Side-chain requirements of a minibinder against HypA

The target was the hydrogenase maturation nickel metallochaperone HypA from Alphaproteobacteria.

Target sequence: MHELSIASALFDIVSEQAKRFPGERVIGVTMSIGGVQALEPDAVRTCFTLLSEGSAIAGAELTIERRPIVVFCRRCEAEREADTNFACVTCGNYGVRLVGSQAMSVEKMTLRSRENTMDESHGR

Starting minibinder sequence: PRRRRRVYATQYVRFMGVPVRLPIEMDIEREGDEWTVYFRIRQEEVSEEELEAGPEEEEVEEEEEEQ

All structures were computed models of the target with its binder, and all binding outcomes were predictions drawn from them, not measurements.

The first mutant changed the binder from Q to L at position 11, I to K at 28 and E to D at 34. The modelled interaction became much weaker, and the starting design remained the running best. Originally, Q11 had hydrogen-bonded to the target's Q17 and D12 backbone, I28 had rested against target F21, and E34 had formed a salt bridge with target R112. Leucine cannot make such side-chain hydrogen bonds, and lysine brings charge to a nonpolar contact, but the mutant could not be placed reliably enough to separate these effects.

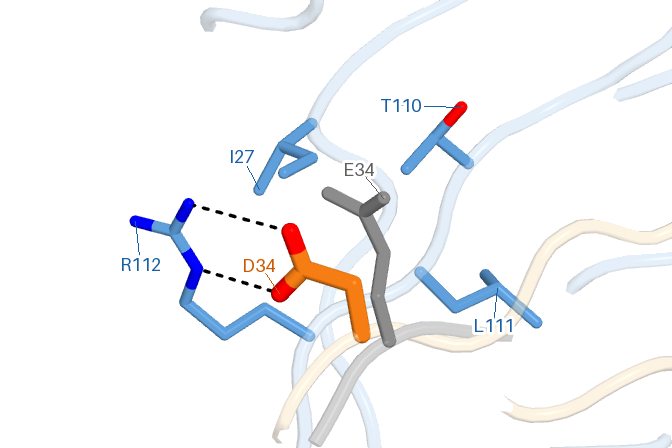
E to D at position 34, with the old side chain gray, the new one orange and target I27, T110, L111 and R112 blue. Here and below, any dashes link polar atoms that lie close in one sampled model; a bond that most other predictions lack is treated as absent in the text.

The next mutant combined V to W at position 7, F to K at 15 and V to E at 60, and its modelled interaction was weaker. W7 lay more fully against the target's R20 than valine had, while E60 lost a marginal contact there. K15 gave up the phenylalanine's contacts with S5 and A9 on the target helix, a surface that probably suited a nonpolar side chain better.

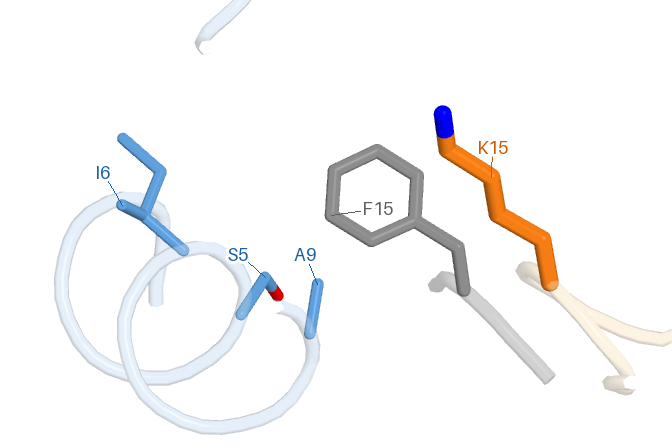
F to K at position 15, with target S5, I6 and A9.

Changing A to D at position 9, F to M at 15 and L to S at 22 also weakened the modelled interaction. D9 gained a hydrogen bond to target Q17 and a salt bridge to R20, and M15 kept target A9 while exchanging S5 for M104. S22, however, no longer reached target I13. The new polar bonds may not have compensated for the loss of that hydrophobic contact.

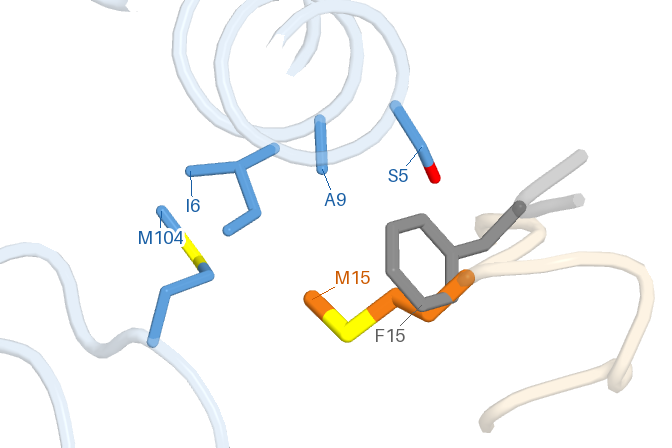
F to M at position 15, with target S5, I6, A9 and M104.

With Q to S at position 11, M to N at 16 and M to Q at 26, the modelled interaction was far weaker, and no dependable arrangement emerged. M16 had lain against the target's H2 and S5, and M26 along its Q17 and R20. Both replacements were more polar, and serine was probably too short to reproduce the bonds of Q11.

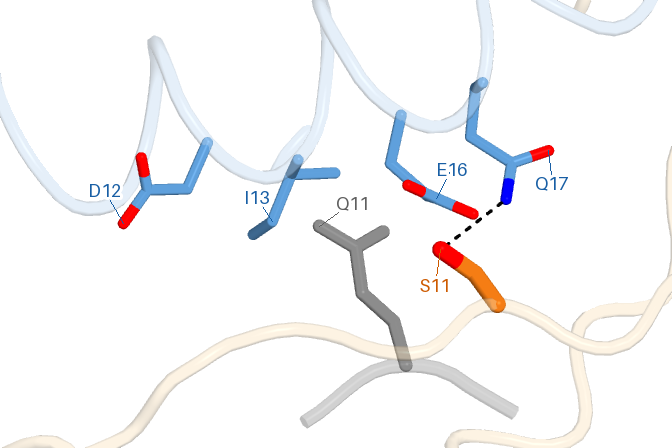
Q to S at position 11, with target D12, I13, E16 and Q17.

A mutant carrying F to L at position 15, M to D at 16 and E to Y at 57 strengthened the modelled interaction and became the running best. L15 retained contact with target A9. In the adjoining loop, D16 replaced methionine's packing with hydrogen bonds to target H2 and S5, including a backbone bond to S5. A short acidic side chain often suits the start of a helix, which could explain the gain, although it was not tested alone. Position 57 had no lasting target contact before or after, and binder I24 loosened from target Q17.

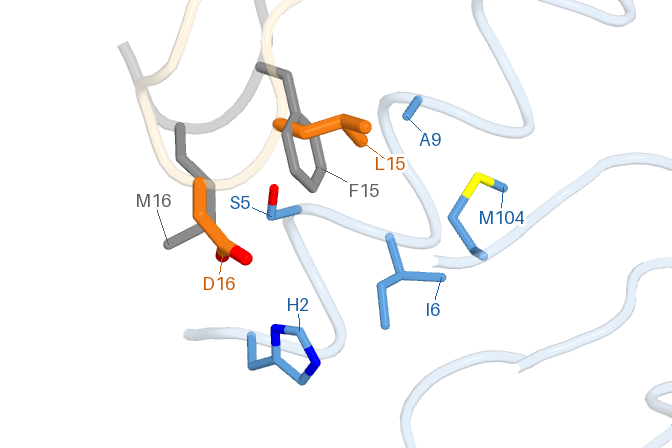
F to L at position 15 and M to D at 16, with target H2, S5, I6, A9 and M104.

On this background, L to A at position 15, R to E at 30 and F to Y at 39 made the modelled interaction much weaker, leaving the binder's placement uncertain. F39, on the binder's third strand, had contacted the target's helical Q17 and its strand from V106 to M109, with a backbone bond to E107. An added hydroxyl may have fitted poorly there. Alanine also removed most of the side chain facing target A9, whereas R30 had only grazed target S113.

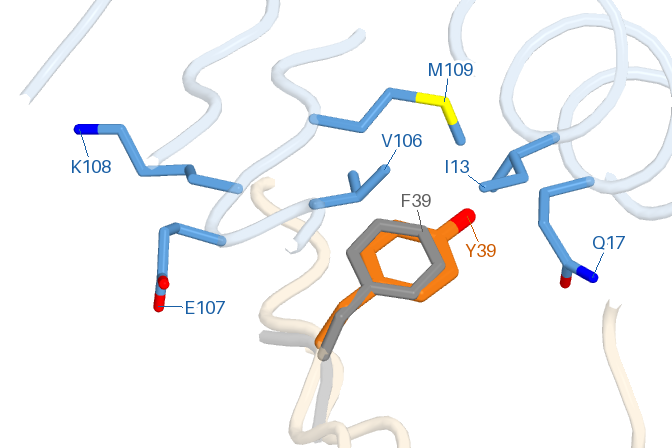
F to Y at position 39, with target I13, Q17 and V106 to M109.

The mutations R to N at position 14, D to E at 16, I to V at 24 and R to K at 30 came next. Again the modelled interaction weakened greatly, with no trustworthy complex to inspect. Of the original residues, only D16 had made more than glancing contact. Glutamate kept its charge, but the extra length may have disturbed the hydrogen bonds to target H2 and S5.

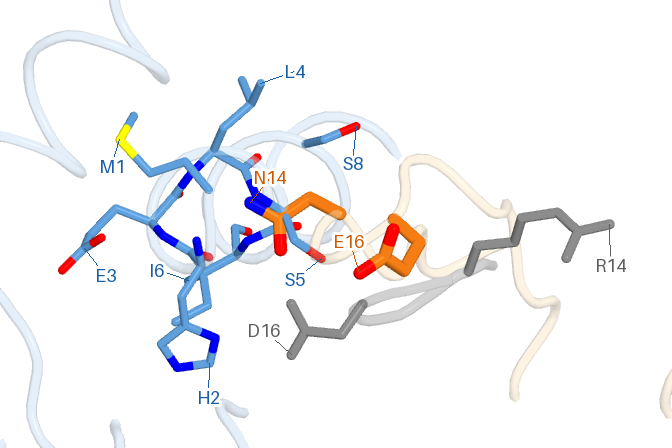
R to N at position 14 and D to E at 16, laid onto the earlier design's pose, with target residues including H2, S5 and I6.

A weaker modelled interaction followed from P to N at position 1, D to M at 16, Q to L at 43 and Y to V at 57. The restored methionine made no steady contact where aspartate had bonded to target H2 and S5, and L43 lost glutamine's hydrogen bond to the target's M104 backbone. Binder I24 regained target Q17, and positions 1 and 57 stayed clear of the interface. The lost hydrogen bonds were the likeliest cause.

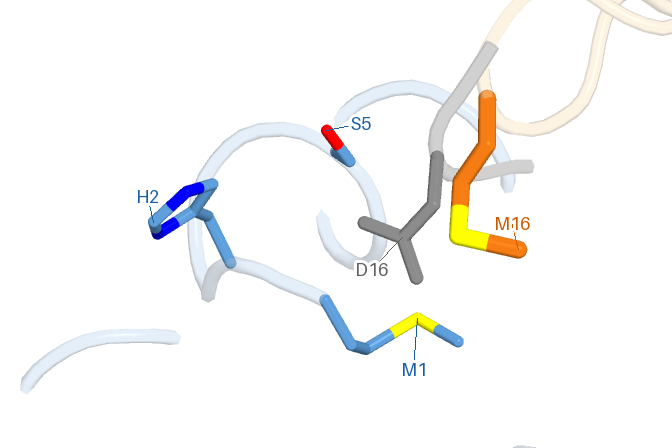
D to M at position 16, with target M1, H2 and S5.

When Y to L at position 8, V to I at 13, Y to D at 38 and G to P at 54 were introduced, the modelled interaction grew stronger, giving a new running best. The binder's V13 had only brushed the target helix, but the larger isoleucine settled against target A9 and I13, plausibly filling a hydrophobic gap. D38 merely skimmed target E107 and K108, where tyrosine had leaned on K108. Positions 8 and 54 had no persistent target contacts, so any contribution from them was presumably indirect.

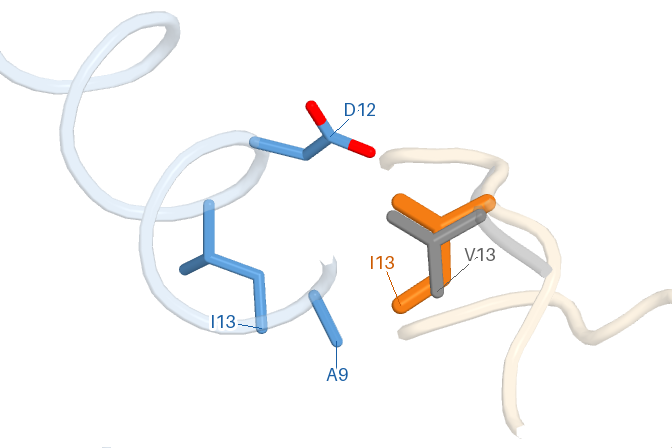
V to I at position 13, with target A9, D12 and I13.

The following mutant had T to I at position 10, V to L at 20 and I to M at 24. Its modelled interaction was stronger, and it took over as the running best. On the second strand, the longer, flexible M24 lay against target Q17, which isoleucine had scarcely reached. Binder L15 now sat against target S5, I6 and A9, although binder M26 lost target R20. Neither position 10 nor 20 engaged the target, so closer packing along the helix was a plausible explanation.

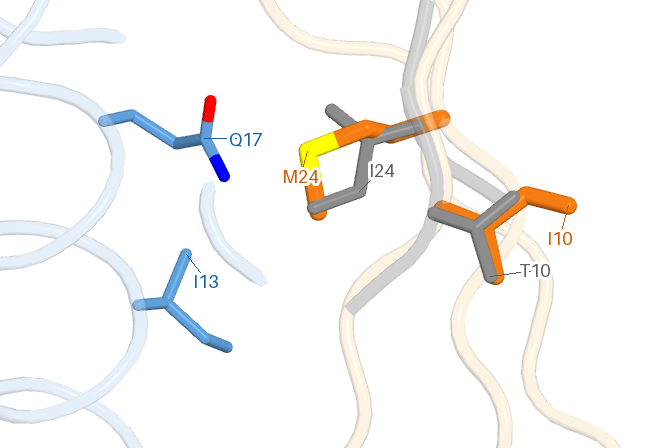
I to M at position 24 and T to I at 10, with target I13 and Q17.

Replacing R with S at position 14, E with M at 34 and E with L at 59 left the modelled interaction weaker. M34 kept the glutamate's contact with target I27 but not its salt bridge to R112, and L59 lost a salt bridge to target R20. Position 14 remained marginal, but its neighbour L15 withdrew from target A9 and M104. Either the lost charges or the looser packing could have contributed.

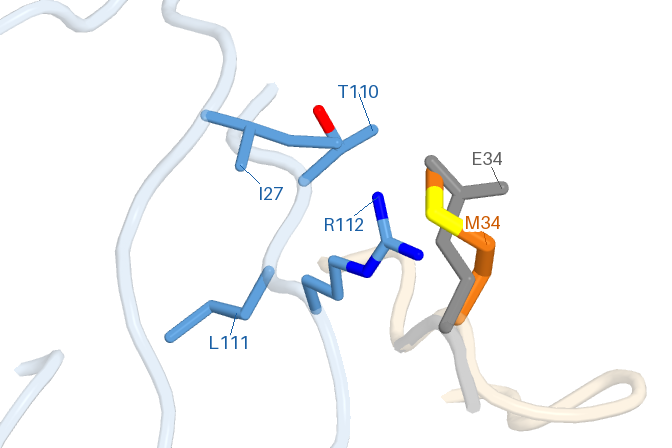
E to M at position 34, with target I27, T110, L111 and R112.

For T to Y at position 36, F to W at 39 and E to Y at 59, the modelled interaction was much weaker and the binding arrangement unresolved. T36 had rested on the target's K108 and T110, and F39 had sat between the target's helix and strand. Larger rings at these positions may have crowded the pairing of the two proteins' strands. Tyrosine also could not keep the salt bridge to target R20.

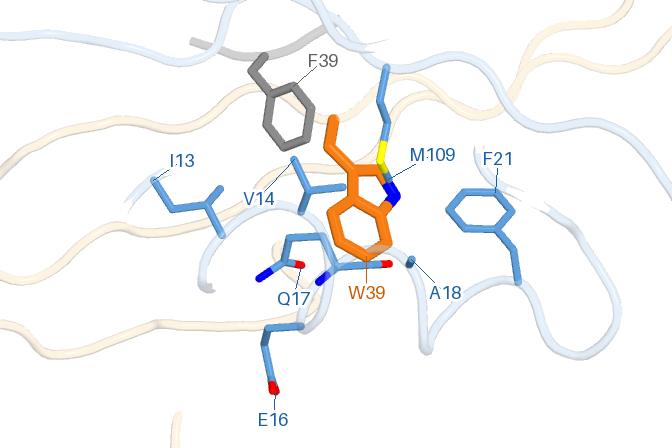
F to W at position 39, laid onto the earlier design's pose, with target residues including I13, Q17, F21 and M109.

Another mutant brought together M to F at position 26, E to V at 34, D to K at 38 and I to V at 41. The modelled interaction weakened sharply, and no reliable complex was obtained. A rigid ring had replaced the methionine against target Q17, and the side chain against target V106 was shorter. The acid facing target R112 was gone, and a positive charge had been introduced near target K108. Any of these might have mattered.

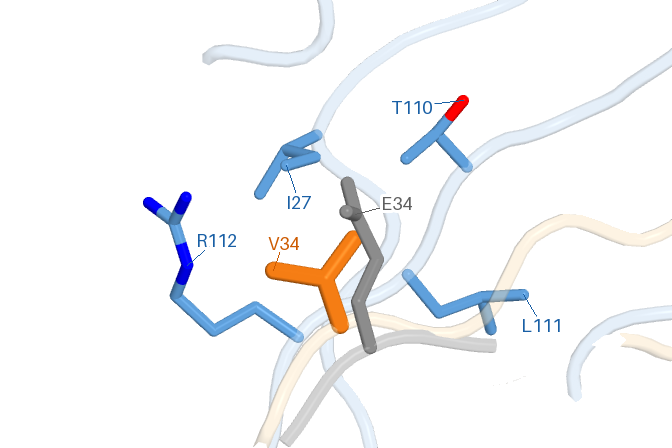
E to V at position 34, with target I27, T110, L111 and R112.

With R to Y at position 5, E to Q at 34 and E to W at 59, the modelled interaction was essentially unchanged, and the running best was retained. Q34 lay against target T110 instead of I27 and R112, W59 lost target R20, and position 5 remained out of contact. The salt bridges thus appeared dispensable here, suggesting that their loss alone did not explain the earlier declines.

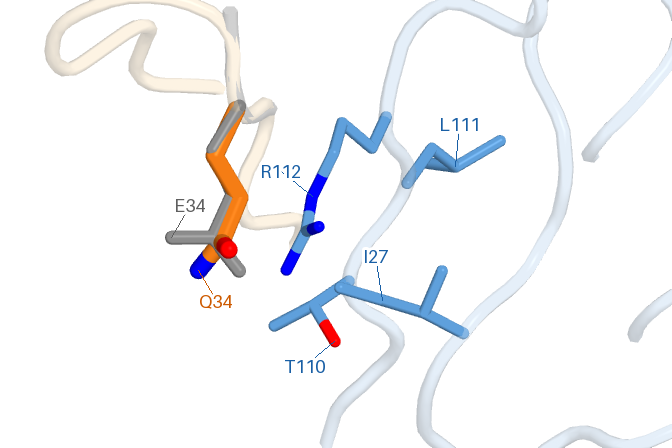
E to Q at position 34, with target I27, T110, L111 and R112.

The combination of R to A at position 14, M to R at 24, E to S at 34 and F to L at 39 produced a far weaker modelled interaction, without a credible placement. Leucine may have underfilled the space that F39 occupied beside target V106 and M109, while arginine added charge where M24 had met target Q17. The slight contact of R14 and the salt bridge of E34 seemed less likely causes.

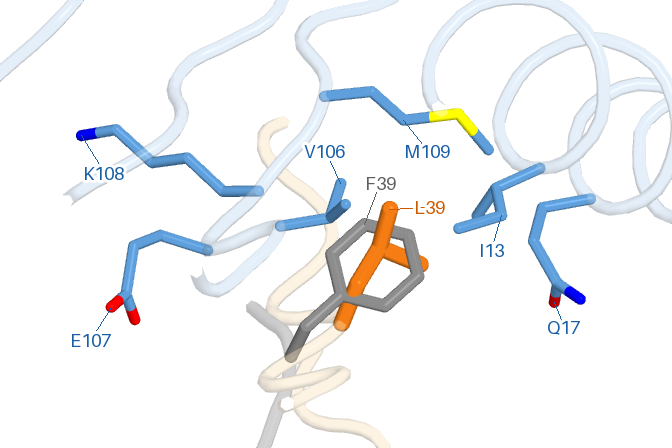
F to L at position 39, with target I13, Q17 and V106 to M109.

After V to A at position 7, A to S at 9 and I to V at 41, the modelled interaction was weaker. S9 gained a hydrogen bond to target Q17, and binder Y57 reached target R20, which A7 no longer brushed. V41 only grazed target S105 and V106, where isoleucine had sat firmly against V106, and binder L15 lost target A9. Reduced hydrophobic contact probably outweighed the gains.

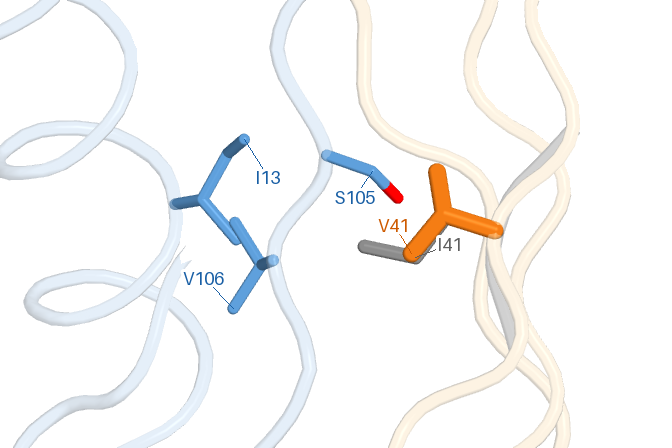
I to V at position 41, with target I13, S105 and V106.

A further mutant contained V to A at position 7, E to R at 34, D to L at 38 and I to T at 41. Its modelled interaction was much weaker, and its position on the target was uncertain. Arginine would have faced the like charge of target R112, and threonine offered target V106 a smaller, more polar partner. Positions 7 and 38 had previously made only slight contacts.

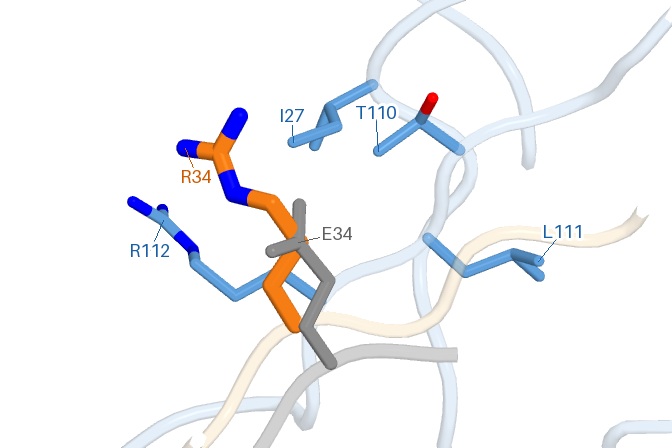
E to R at position 34, with target I27, T110, L111 and R112.

The best design overall carried L8, I10, I13, L15, D16, L20, M24, D38, P54 and Y57. Its modelled interaction was far stronger than that of the starting design, and its interface was predicted with confidence.

Final sequence: PRRRRRVLAIQYIRLDGVPLRLPMEMDIEREGDEWTVDFRIRQEEVSEEELEAPPEYEEVEEEEEEQ

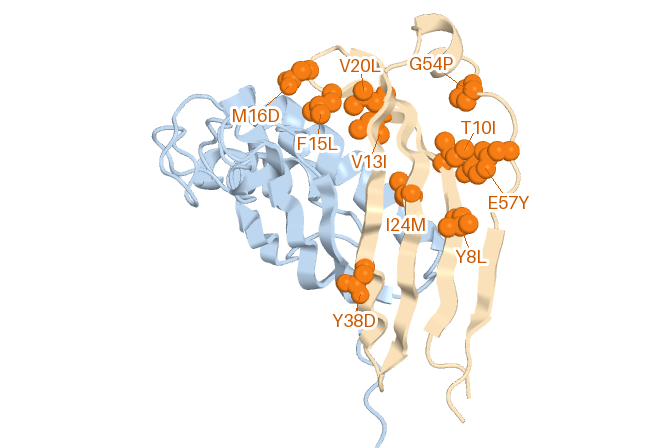
The whole final complex, with the target pale blue, the binder pale orange and side chains that differ from the start as orange spheres.

The predictions favored a binder that paired with the target's strand and covered the neighbouring helix. Binder D33, W35, V37 and F39 made backbone hydrogen bonds to target S113, L111, M109 and E107, respectively, while binder I28, W35 and V37 gathered around target F21. Phenylalanine was favored at position 39 and isoleucine at 41, against target V106. Along the helix, the favored residues were hydrophobic: binder I13, L15 and L22 over target A9 and I13, and the flexible M24 and M26 beside target Q17. Polar groups were favored where they had specific partners, with binder D16 at target S5, Q11 at target D12 and Q17, and Q43 at the target's M104 backbone.

The salt bridges from binder positions 34 and 59 appeared optional. The predictions disfavored mutants that resized F39, shortened I41, replaced Q11 or D16, or put charged or small polar residues at the hydrophobic contacts. Because mutations were always made in groups, these preferences remained inferences about individual positions.